Designing a minibinder against a Bacillota helix-turn-helix protein

The surface this binder covered was mostly helical, with a band of aromatic and aliphatic side chains bordered by charged residues and a polar loop. It belongs to a helix-turn-helix conjugative transposon-like domain-containing protein from Bacillota. The binder had 94 residues in three helices.

Target sequence: MNEIIDLIHLAQRGDKQAEAELVKRYEPLINKYSRQNGILNEDCKQQLTIEFILAIRRFDLDRYVKAK

Starting binder: MKKKKTEYKRIIIEMAEEIAELYIRFKKALAKGEFPYDEESIMFEIAASALIRLMKREVKRGKKEGEKEEYKEWKKYIKYLEEILKEFIKLIEN

Structure prediction before any mutation:
């Protein structure tokens, strides 16, 4: 089941709910690297979140679809 | 404010080092025939791509704002991450 591929496809077509779900899935990773000594760095979290959204939009799904 | 920026930069370098370690694990798994699931591979590629872009933007911003000494080590990390991503993509396509 390629649920993440479907979410990325929807997000690339402008589906804001799919985009939000993808961000939610990356949130543990983003929080892990945005935290310093137990304190969340809001600027880092904000910048990482933006870059993840942009990376989702640019992502080449065809590579993974064809490789199957 | 300056202390906060230094912590931000260190956090980004630590993320770059973790991505490099994750790539080493992916290579070992692939060599054993234990290919990572599509979701984990996709999430890794997106994370690496996002970090490379963030680091390049910060280097460019630092040049404009007279902070390029703050980012002098970042060129090495960016190059390394780009090589990791290229190698990862080749592994996925094979």
């Amino acid at each position: 089941m390629n649920e993440i591929i479907d979410l990325i496809h929807l997000a690339q077509r402008g589906d804001k709910q799919a985009e939000a779900e993808l961000v939610k899935r990356y949130e543990p990773l983003i929080n892990k690297y945005s935290r310093q000594n137990g304190i969340l760095n809001e600027d880092c979290k904000q910048q990482l979140t933006i870059e993840f959204i942009l990376a989702i939009r640019r992502f080449d799904l065809d590579r993974y679809v064809k490789a199957k | 404010m300056k202390k906060k920026k230094t912590e931000y930069k260190r956090i980004i370098i630590e993320m770059a080092e973790e991505i490099a370690e994750l790539y080493i694990r992916f290579k070992k798994a692939l060599a054993k025939g234990e290919f990572p699931y599509d979701e984990e591979s996709i999430m890794f590629e997106i994370a690496a791509s996002a970090l490379i872009r963030l680091m390049k933007r910060e280097v460019k911003r630092g040049k404009k704002e007279g902070e390029k000494e703050e980012y002098k080590e970042w060129k090495k990390y960016i190059k390394y991450l780009e090589e990791i991503l290229k190698e990862f993509i080749k592994l996925i396509e094979n």

At the start, the binder's first helix lay against target residues Tyr33, Gln36 and Cys44. Its second crossed the target's Tyr26, Phe52 and Phe59, and its third reached the target's Arg63 and Tyr64. The structures here were modeled rather than measured, so every effect on binding is a prediction. Each trial mutated the incumbent, meaning the best binder so far, and was compared with it.

The first trial changed tyrosine 8 to phenylalanine and glutamate 14 to arginine: predicted binding improved over the starting design. Both sit in the first helix. Tyr8 had only grazed the target's Cys44 and Gln47, whereas Phe8, lacking the hydroxyl, packed against them. Glu14 had brushed the target's Gln36, while the longer Arg14 hydrogen bonded to the target backbone at Tyr33 and Arg35, as suits a donor facing carbonyl oxygens. Either mutation could have supplied the gain, and both were kept.

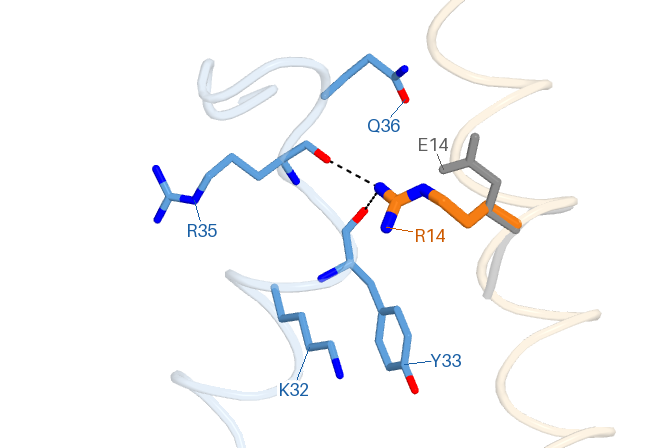
Glutamate 14 to arginine near target Lys32, Tyr33, Arg35 and Gln36, with the old side chain gray, the new one orange and target residues blue. The close-ups each come from a single predicted structure, whose polar contacts are dashed; a bond that most other predictions lack is treated as absent in the text.

With phenylalanine 88 to isoleucine and isoleucine 89 to methionine, the binder performed worse against the target than the incumbent in the model. In the third helix, position 88 lost its faint touch on target Tyr64, while Met89 lay against target Arg63 as Ile89 had. Far away, the binder's Ile11 slipped off the target's Ser34, Gln36 and Asn41, suggesting that the whole binder had shifted. Neither mutation was kept.

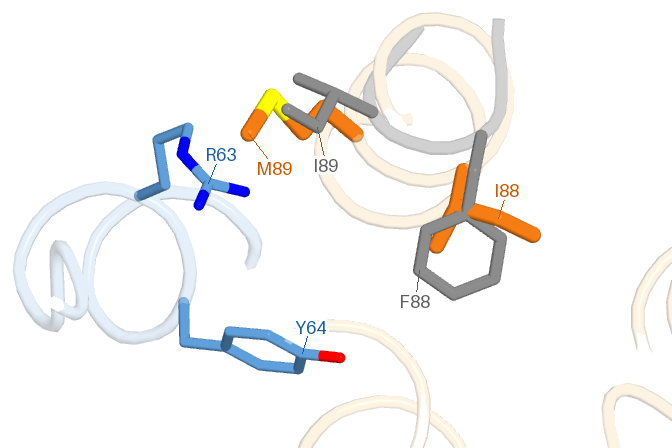
Phenylalanine 88 to isoleucine and isoleucine 89 to methionine, with target Arg63 and Tyr64.

Glutamate 45 to aspartate, with alanine 50 to leucine, seemed to diminish predicted affinity. In the second helix, Asp45 preserved the salt bridge to target Arg63 and the hydrogen bond to target Tyr64. Leu50 added target Ala55 to alanine's partners, Glu51 and Phe52. The local contacts did not explain the decline, though the first helix lost some of its hold on the target loop. The incumbent stayed.

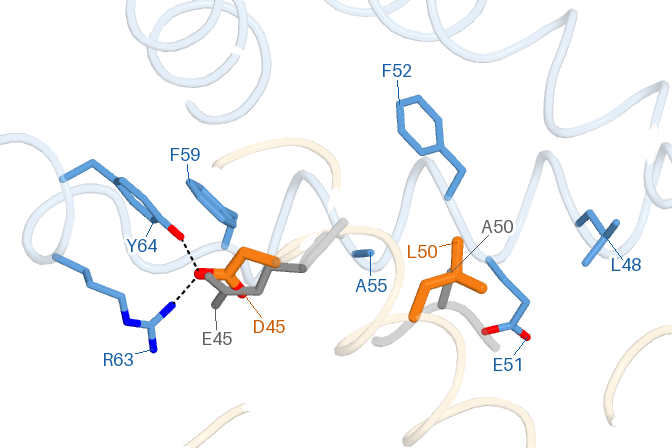
Glutamate 45 to aspartate and alanine 50 to leucine, with target Glu51, Phe52, Ala55, Phe59, Arg63 and Tyr64.

The model said alanine 47 to serine strengthened the interface. Ala47, in the second helix, had packed on target Phe52, whereas Ser47 only skimmed that ring and target Leu29. The binder's Glu39 also lost a salt bridge to target Arg25. These contacts offered no reason for the gain, but Ser47 was carried forward.

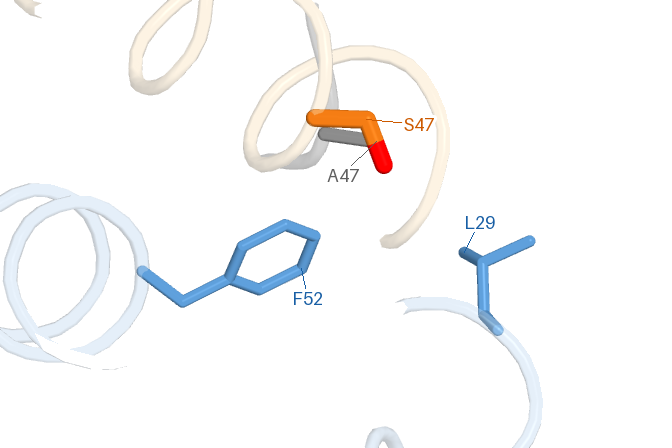
Alanine 47 to serine beside target Leu29 and Phe52.

Next came lysine 4 to tyrosine: computed binding deteriorated versus the incumbent. Near the start of the first helix, Lys4 had just reached target Asn41, and the tyrosine found no lasting partner. The binder's Leu54 also came off target Gln47. The cause was unclear from such modest changes, and lysine stayed.

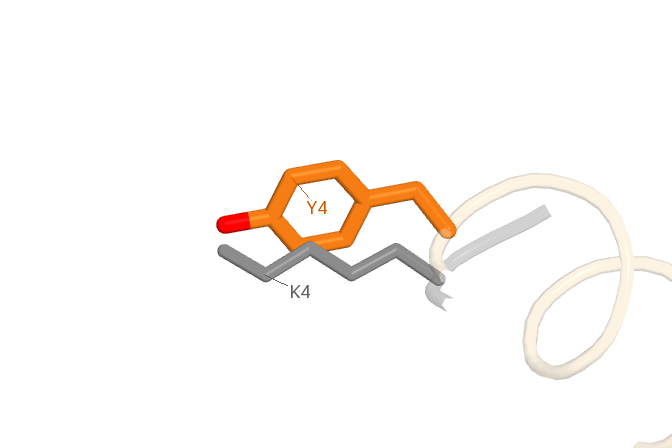
Lysine 4 to tyrosine, with no target residue near enough to draw.

The arginine 53 to glutamine form was predicted to perform on a par with the incumbent. From the second helix, Arg53 had packed on the target's Glu51 and Leu54 and formed a salt bridge with Glu51, but it also sat near the positive target Arg58. Neutral Gln53 hardly reached Glu51 or Arg58. Losing an attraction and a repulsion together may have canceled out. Arginine was retained.

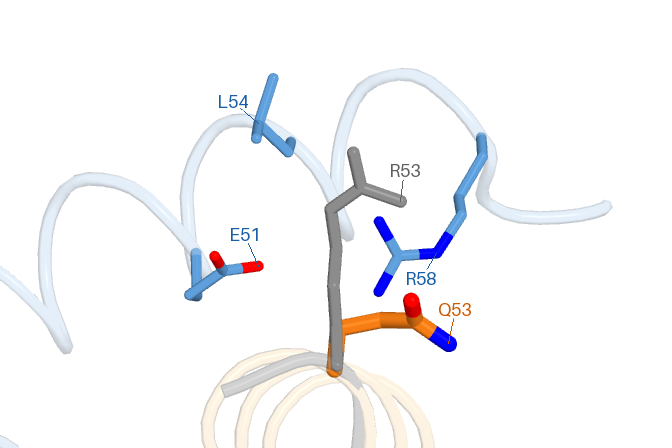
Arginine 53 to glutamine, with target Glu51, Leu54 and Arg58.

Glutamate 7 to alanine appeared to leave modeled affinity intact. Glu7, in the first helix, had rested on target Gln36 and hydrogen bonded to target Asn41, while alanine kept only a light touch on Gln36. That bond was probably worth little, as is common where water competes for polar groups. The incumbent was unchanged.

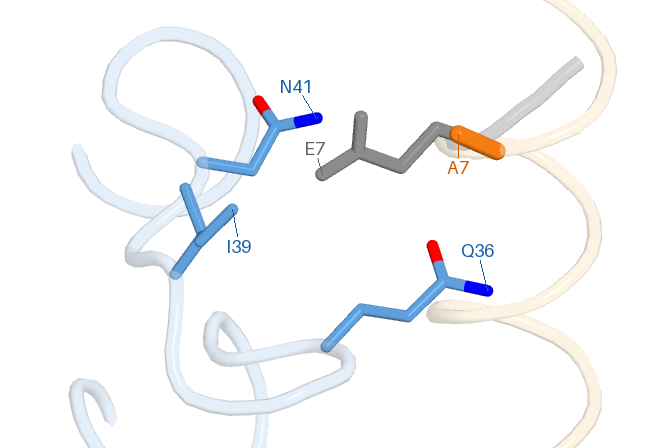
Glutamate 7 to alanine near target Gln36, Ile39 and Asn41.

According to the model, isoleucine 11 to histidine with isoleucine 92 to aspartate greatly weakened the interface. Ile11 had nestled among the target's Ser34, Gln36, Asn41 and Cys44. His11 left the latter two, lying along target residues 33 to 36 and hydrogen bonding to the Arg35 backbone. In the third helix, Asp92 traded packing on target Arg63 and Tyr64 for a salt bridge with Arg63, and the binder's Glu45 lost its bond to Tyr64. New polar contacts apparently could not replace hydrophobic packing, though the blame could lie at either site. Both isoleucines stayed.

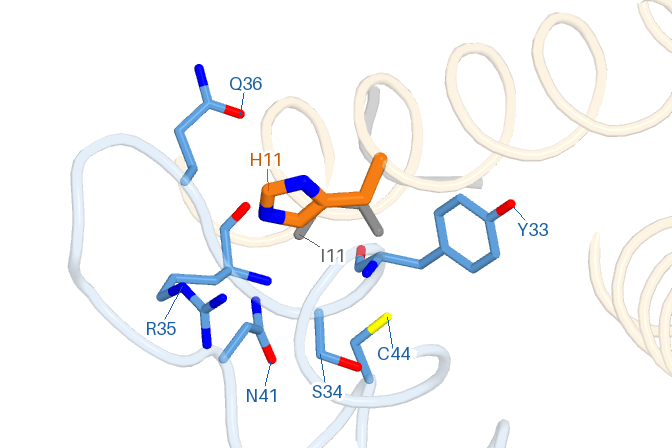
Isoleucine 11 to histidine, with target Tyr33, Ser34, Arg35, Gln36, Asn41 and Cys44.

Another trial took isoleucine 11 to alanine and isoleucine 92 to valine: predicted binding fell below the incumbent's. Val92 still packed on target Arg63 and Tyr64, but Ala11 only grazed target Tyr33, Gln36 and Cys44, and the binder's Arg14 lost its bonds to the target backbone. That made position 11 the likelier cause, without isolating it. The pair was dropped.

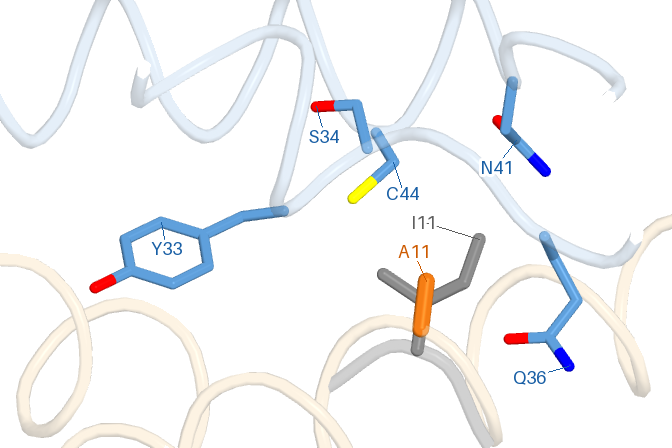
Isoleucine 11 to alanine, with target Tyr33, Ser34, Gln36, Asn41 and Cys44.

The glutamate 7 to tryptophan form performed far worse than the incumbent in the prediction. Trp7 packed on target Gln36 and Ile39 but gave up the hydrogen bond to Asn41, and the binder's Leu54 left target Leu48. Since alanine had shed the same bond harmlessly, the bulky ring beside the target loop was the more plausible problem. It was discarded.

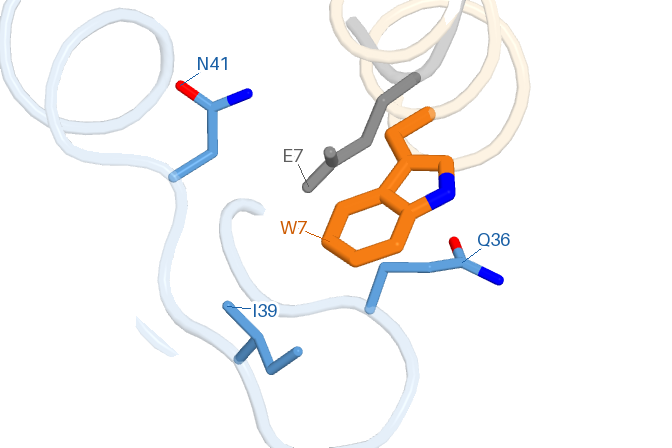
Glutamate 7 to tryptophan near target Gln36, Ile39 and Asn41.

Isoleucine 12 to tyrosine seemed to lower computed affinity. Ile12, in the first helix, had scarcely met target Cys44, whereas Tyr12 packed on it and hydrogen bonded to target Gln47. However, the binder's Leu54 lost Gln47 and its Ser41 lost packing on target Tyr64. The local gain may have disturbed the second helix, and Ile12 remained.

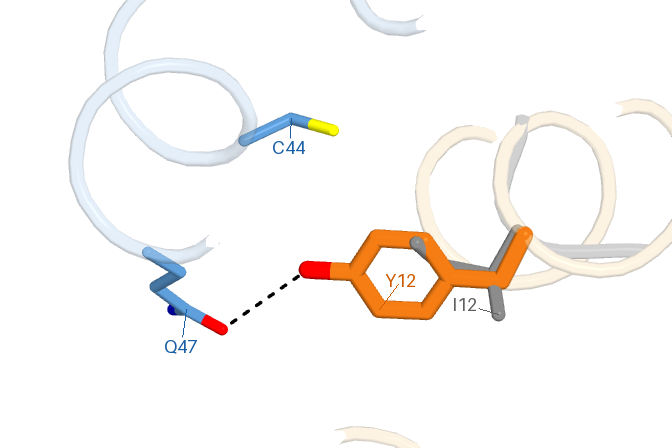
Isoleucine 12 to tyrosine beside target Cys44 and Gln47.

The model indicated that glutamate 45 to lysine severely weakened the interface. Glu45 had packed on target Phe59, paired with Arg63 and hydrogen bonded to Tyr64. With lysine, the binder could not be placed reliably, so its contacts were unknown. A positive charge facing the target's Arg63 would be expected to repel, which fits aspartate having preserved the salt bridge. Glu45 stayed.

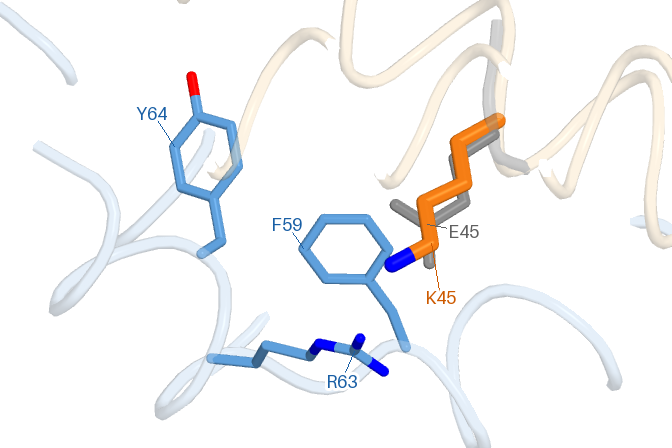
Glutamate 45 to lysine, with target Phe59, Arg63 and Tyr64.

Then came serine 47 to arginine with alanine 50 to isoleucine: predicted binding held steady. Where serine had made only glancing contact, Arg47 packed on target Leu29 and hydrogen bonded to target Tyr33. Ile50 reached target Ala55, as leucine had. Meanwhile the binder's Ile11 moved from the target's Ser34, Gln36 and Asn41 onto Tyr33, perhaps offsetting the gains. Neither mutation was adopted.

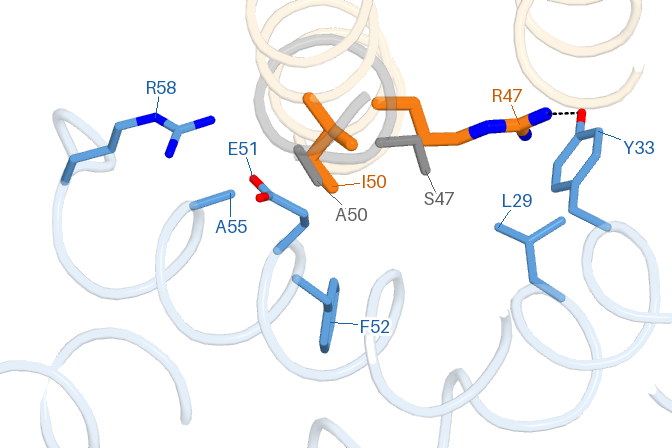
Serine 47 to arginine and alanine 50 to isoleucine, with target Leu29, Tyr33, Glu51, Phe52 and Ala55.

Carrying tyrosine 37 to alanine and serine 49 to methionine, the binder was predicted to outperform the incumbent. Position 37, in a loop, had no stable target contact before or after. In the second helix, Ser49 had hydrogen bonded to target Arg58, while Met49 spread over the target's Ala55, Arg58 and Phe59. A flexible hydrophobic chain plausibly suited that patch better, although the loop mutation may have contributed. The binder's Asp38 also gained packing on target Tyr64, and its Glu93 lost a salt bridge to target Arg63. Both mutations joined the incumbent.

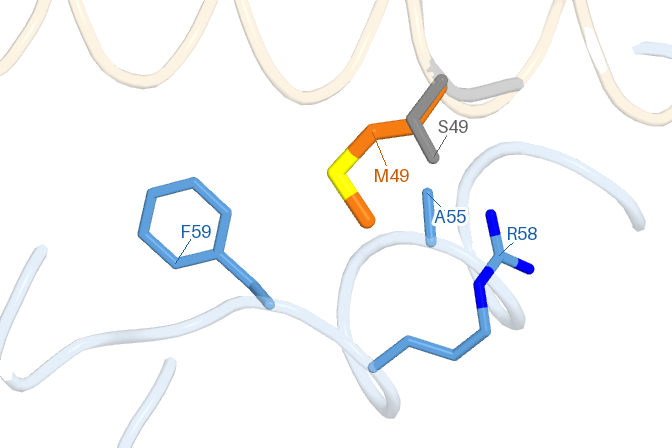
Serine 49 to methionine, with target Ala55, Arg58 and Phe59.

Isoleucine 11 to alanine, now with lysine 90 to glutamate, appeared to reduce predicted affinity. Position 90, in the third helix, stayed clear of the target in either form. Ala11 again gave up snug packing for faint contacts, and the binder's Glu7 lost its bond to target Asn41. The binder's Glu93 regained its salt bridge to target Arg63, evidently without compensating. The pair was rejected.

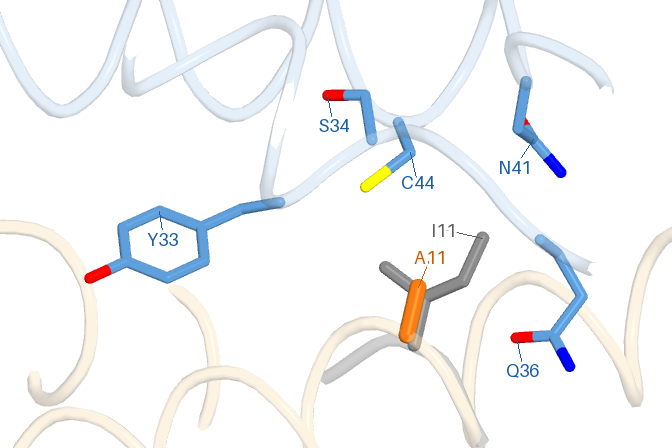
Isoleucine 11 to alanine among target Tyr33, Ser34, Gln36, Asn41 and Cys44.

In the model, aspartate 38 to leucine with glutamate 93 to aspartate left the interface about as strong as before. At the start of the second helix, Leu38 kept aspartate's contact with target Tyr64 and added target Ile5, but the binder's Ile42 lost target Ile4, possibly an even trade. Asp93 lay on target Arg63 just as Glu93 had. The incumbent stood.

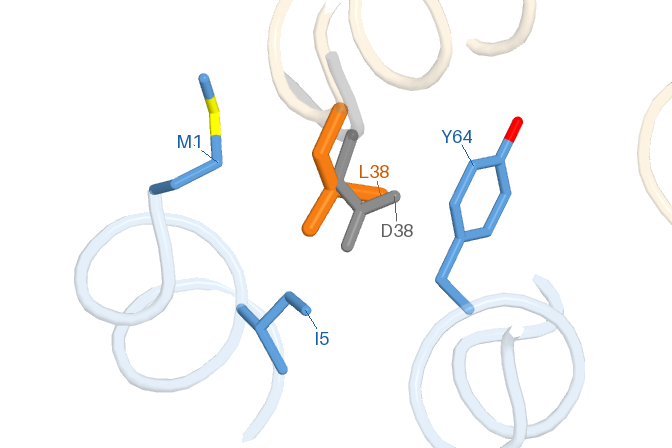
Aspartate 38 to leucine near target Met1, Ile5 and Tyr64.

A further trial paired arginine 57 to valine with lysine 75 to methionine: computed binding stayed level. Arg57, in the second helix, had formed a salt bridge with target Glu51, which valine could only brush. Position 75, in the third helix, had no steady contact either way. The bridge looked dispensable, perhaps because the binder's Arg53 also paired with Glu51. Neither mutation was kept.

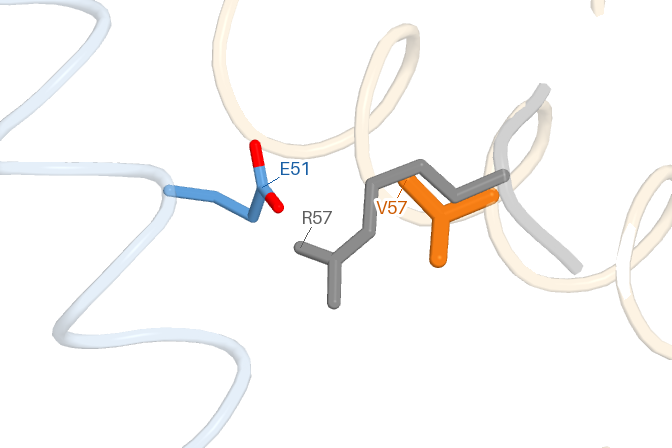
Arginine 57 to valine beside target Glu51.

The form with glutamate 7 to valine and glutamate 83 to lysine did better than the incumbent in the prediction. Val7 lost glutamate's hydrogen bond and only lightly touched target Gln36 and Asn41, while position 83, in the third helix, remained away from the target. The binder's Met49 gained a backbone hydrogen bond with target Arg58, but its Arg14 lost bonds to target Tyr33 and Gln36. The contacts did not clearly explain the improvement or assign it to one mutation. Both were carried forward.

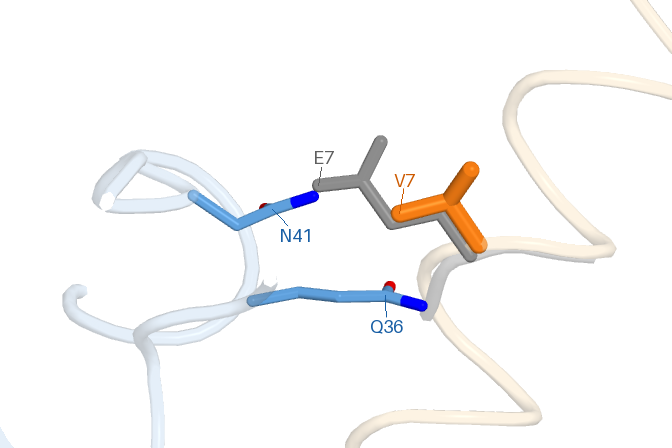
Glutamate 7 to valine near target Gln36 and Asn41.

Isoleucine 11 to alanine, on its own, seemed to cut predicted affinity sharply. Ile11 had packed on the target's Ser34, Gln36 and Asn41, whereas Ala11 merely skimmed Tyr33 and Gln36. The binder's Leu54 also lost target Leu48. With no companion mutation, the loss could be traced to position 11, probably because a methyl group could not fill the space against the loop. Isoleucine stayed.

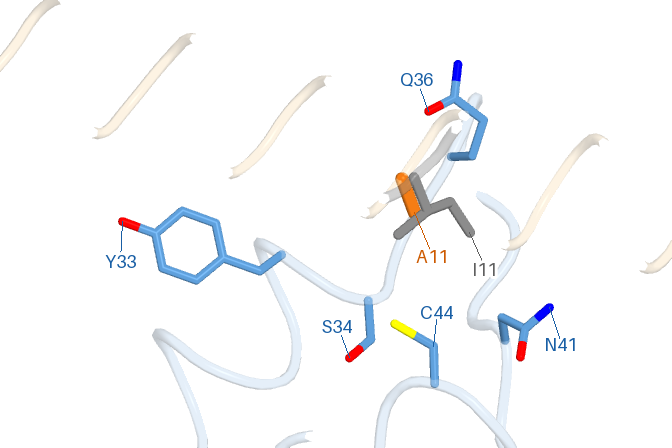
Isoleucine 11 to alanine, shown with target Tyr33, Ser34, Gln36, Asn41 and Cys44.

The best design overall was therefore that incumbent, carrying Val7, Phe8, Arg14, Ala37, Ser47, Met49 and Lys83. It was predicted to bind far better than the start, with a confidently modeled interface.

Final binder: MKKKKTVFKRIIIRMAEEIAELYIRFKKALAKGEFPADEESIMFEISAMALIRLMKREVKRGKKEGEKEEYKEWKKYIKYLEKILKEFIKLIEN

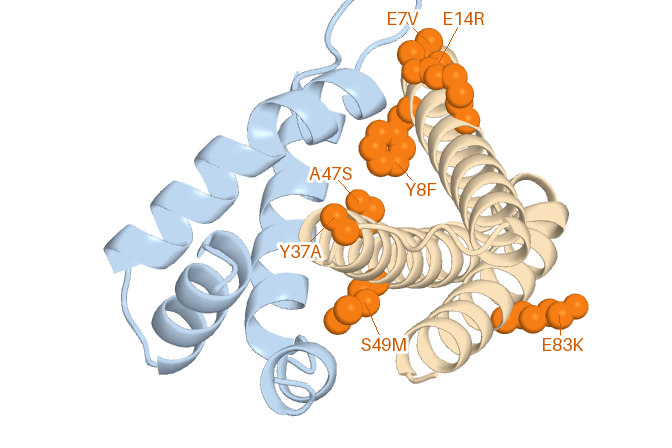
The final complex, with the target pale blue, the binder pale orange and side chains that differ from the start as orange spheres.

The predictions favored a binder anchored at both ends of this surface. At one end, binder position 11 needed a substantial hydrophobic side chain such as isoleucine against target Ser34, Gln36 and Asn41, with Phe8 and Arg14 favored as a pair nearby. At the other, position 45 called for an acid, with glutamate the best supported, facing target Arg63 and Tyr64. Methionine was favored at 49 over target Ala55, Arg58 and Phe59, though it was never tested alone. The binder's Met15, Ile42, Met43 and Ile46 covered much of the hydrophobic band but were never varied. Serine was preferred to alanine at 47, while either salt bridge to target Glu51 looked expendable.

The predictions argued against shrinking position 11, putting a positive charge at 45, or placing large aromatics at 4, 7 or 12. Extra local contacts often brought no predicted benefit when packing elsewhere was lost.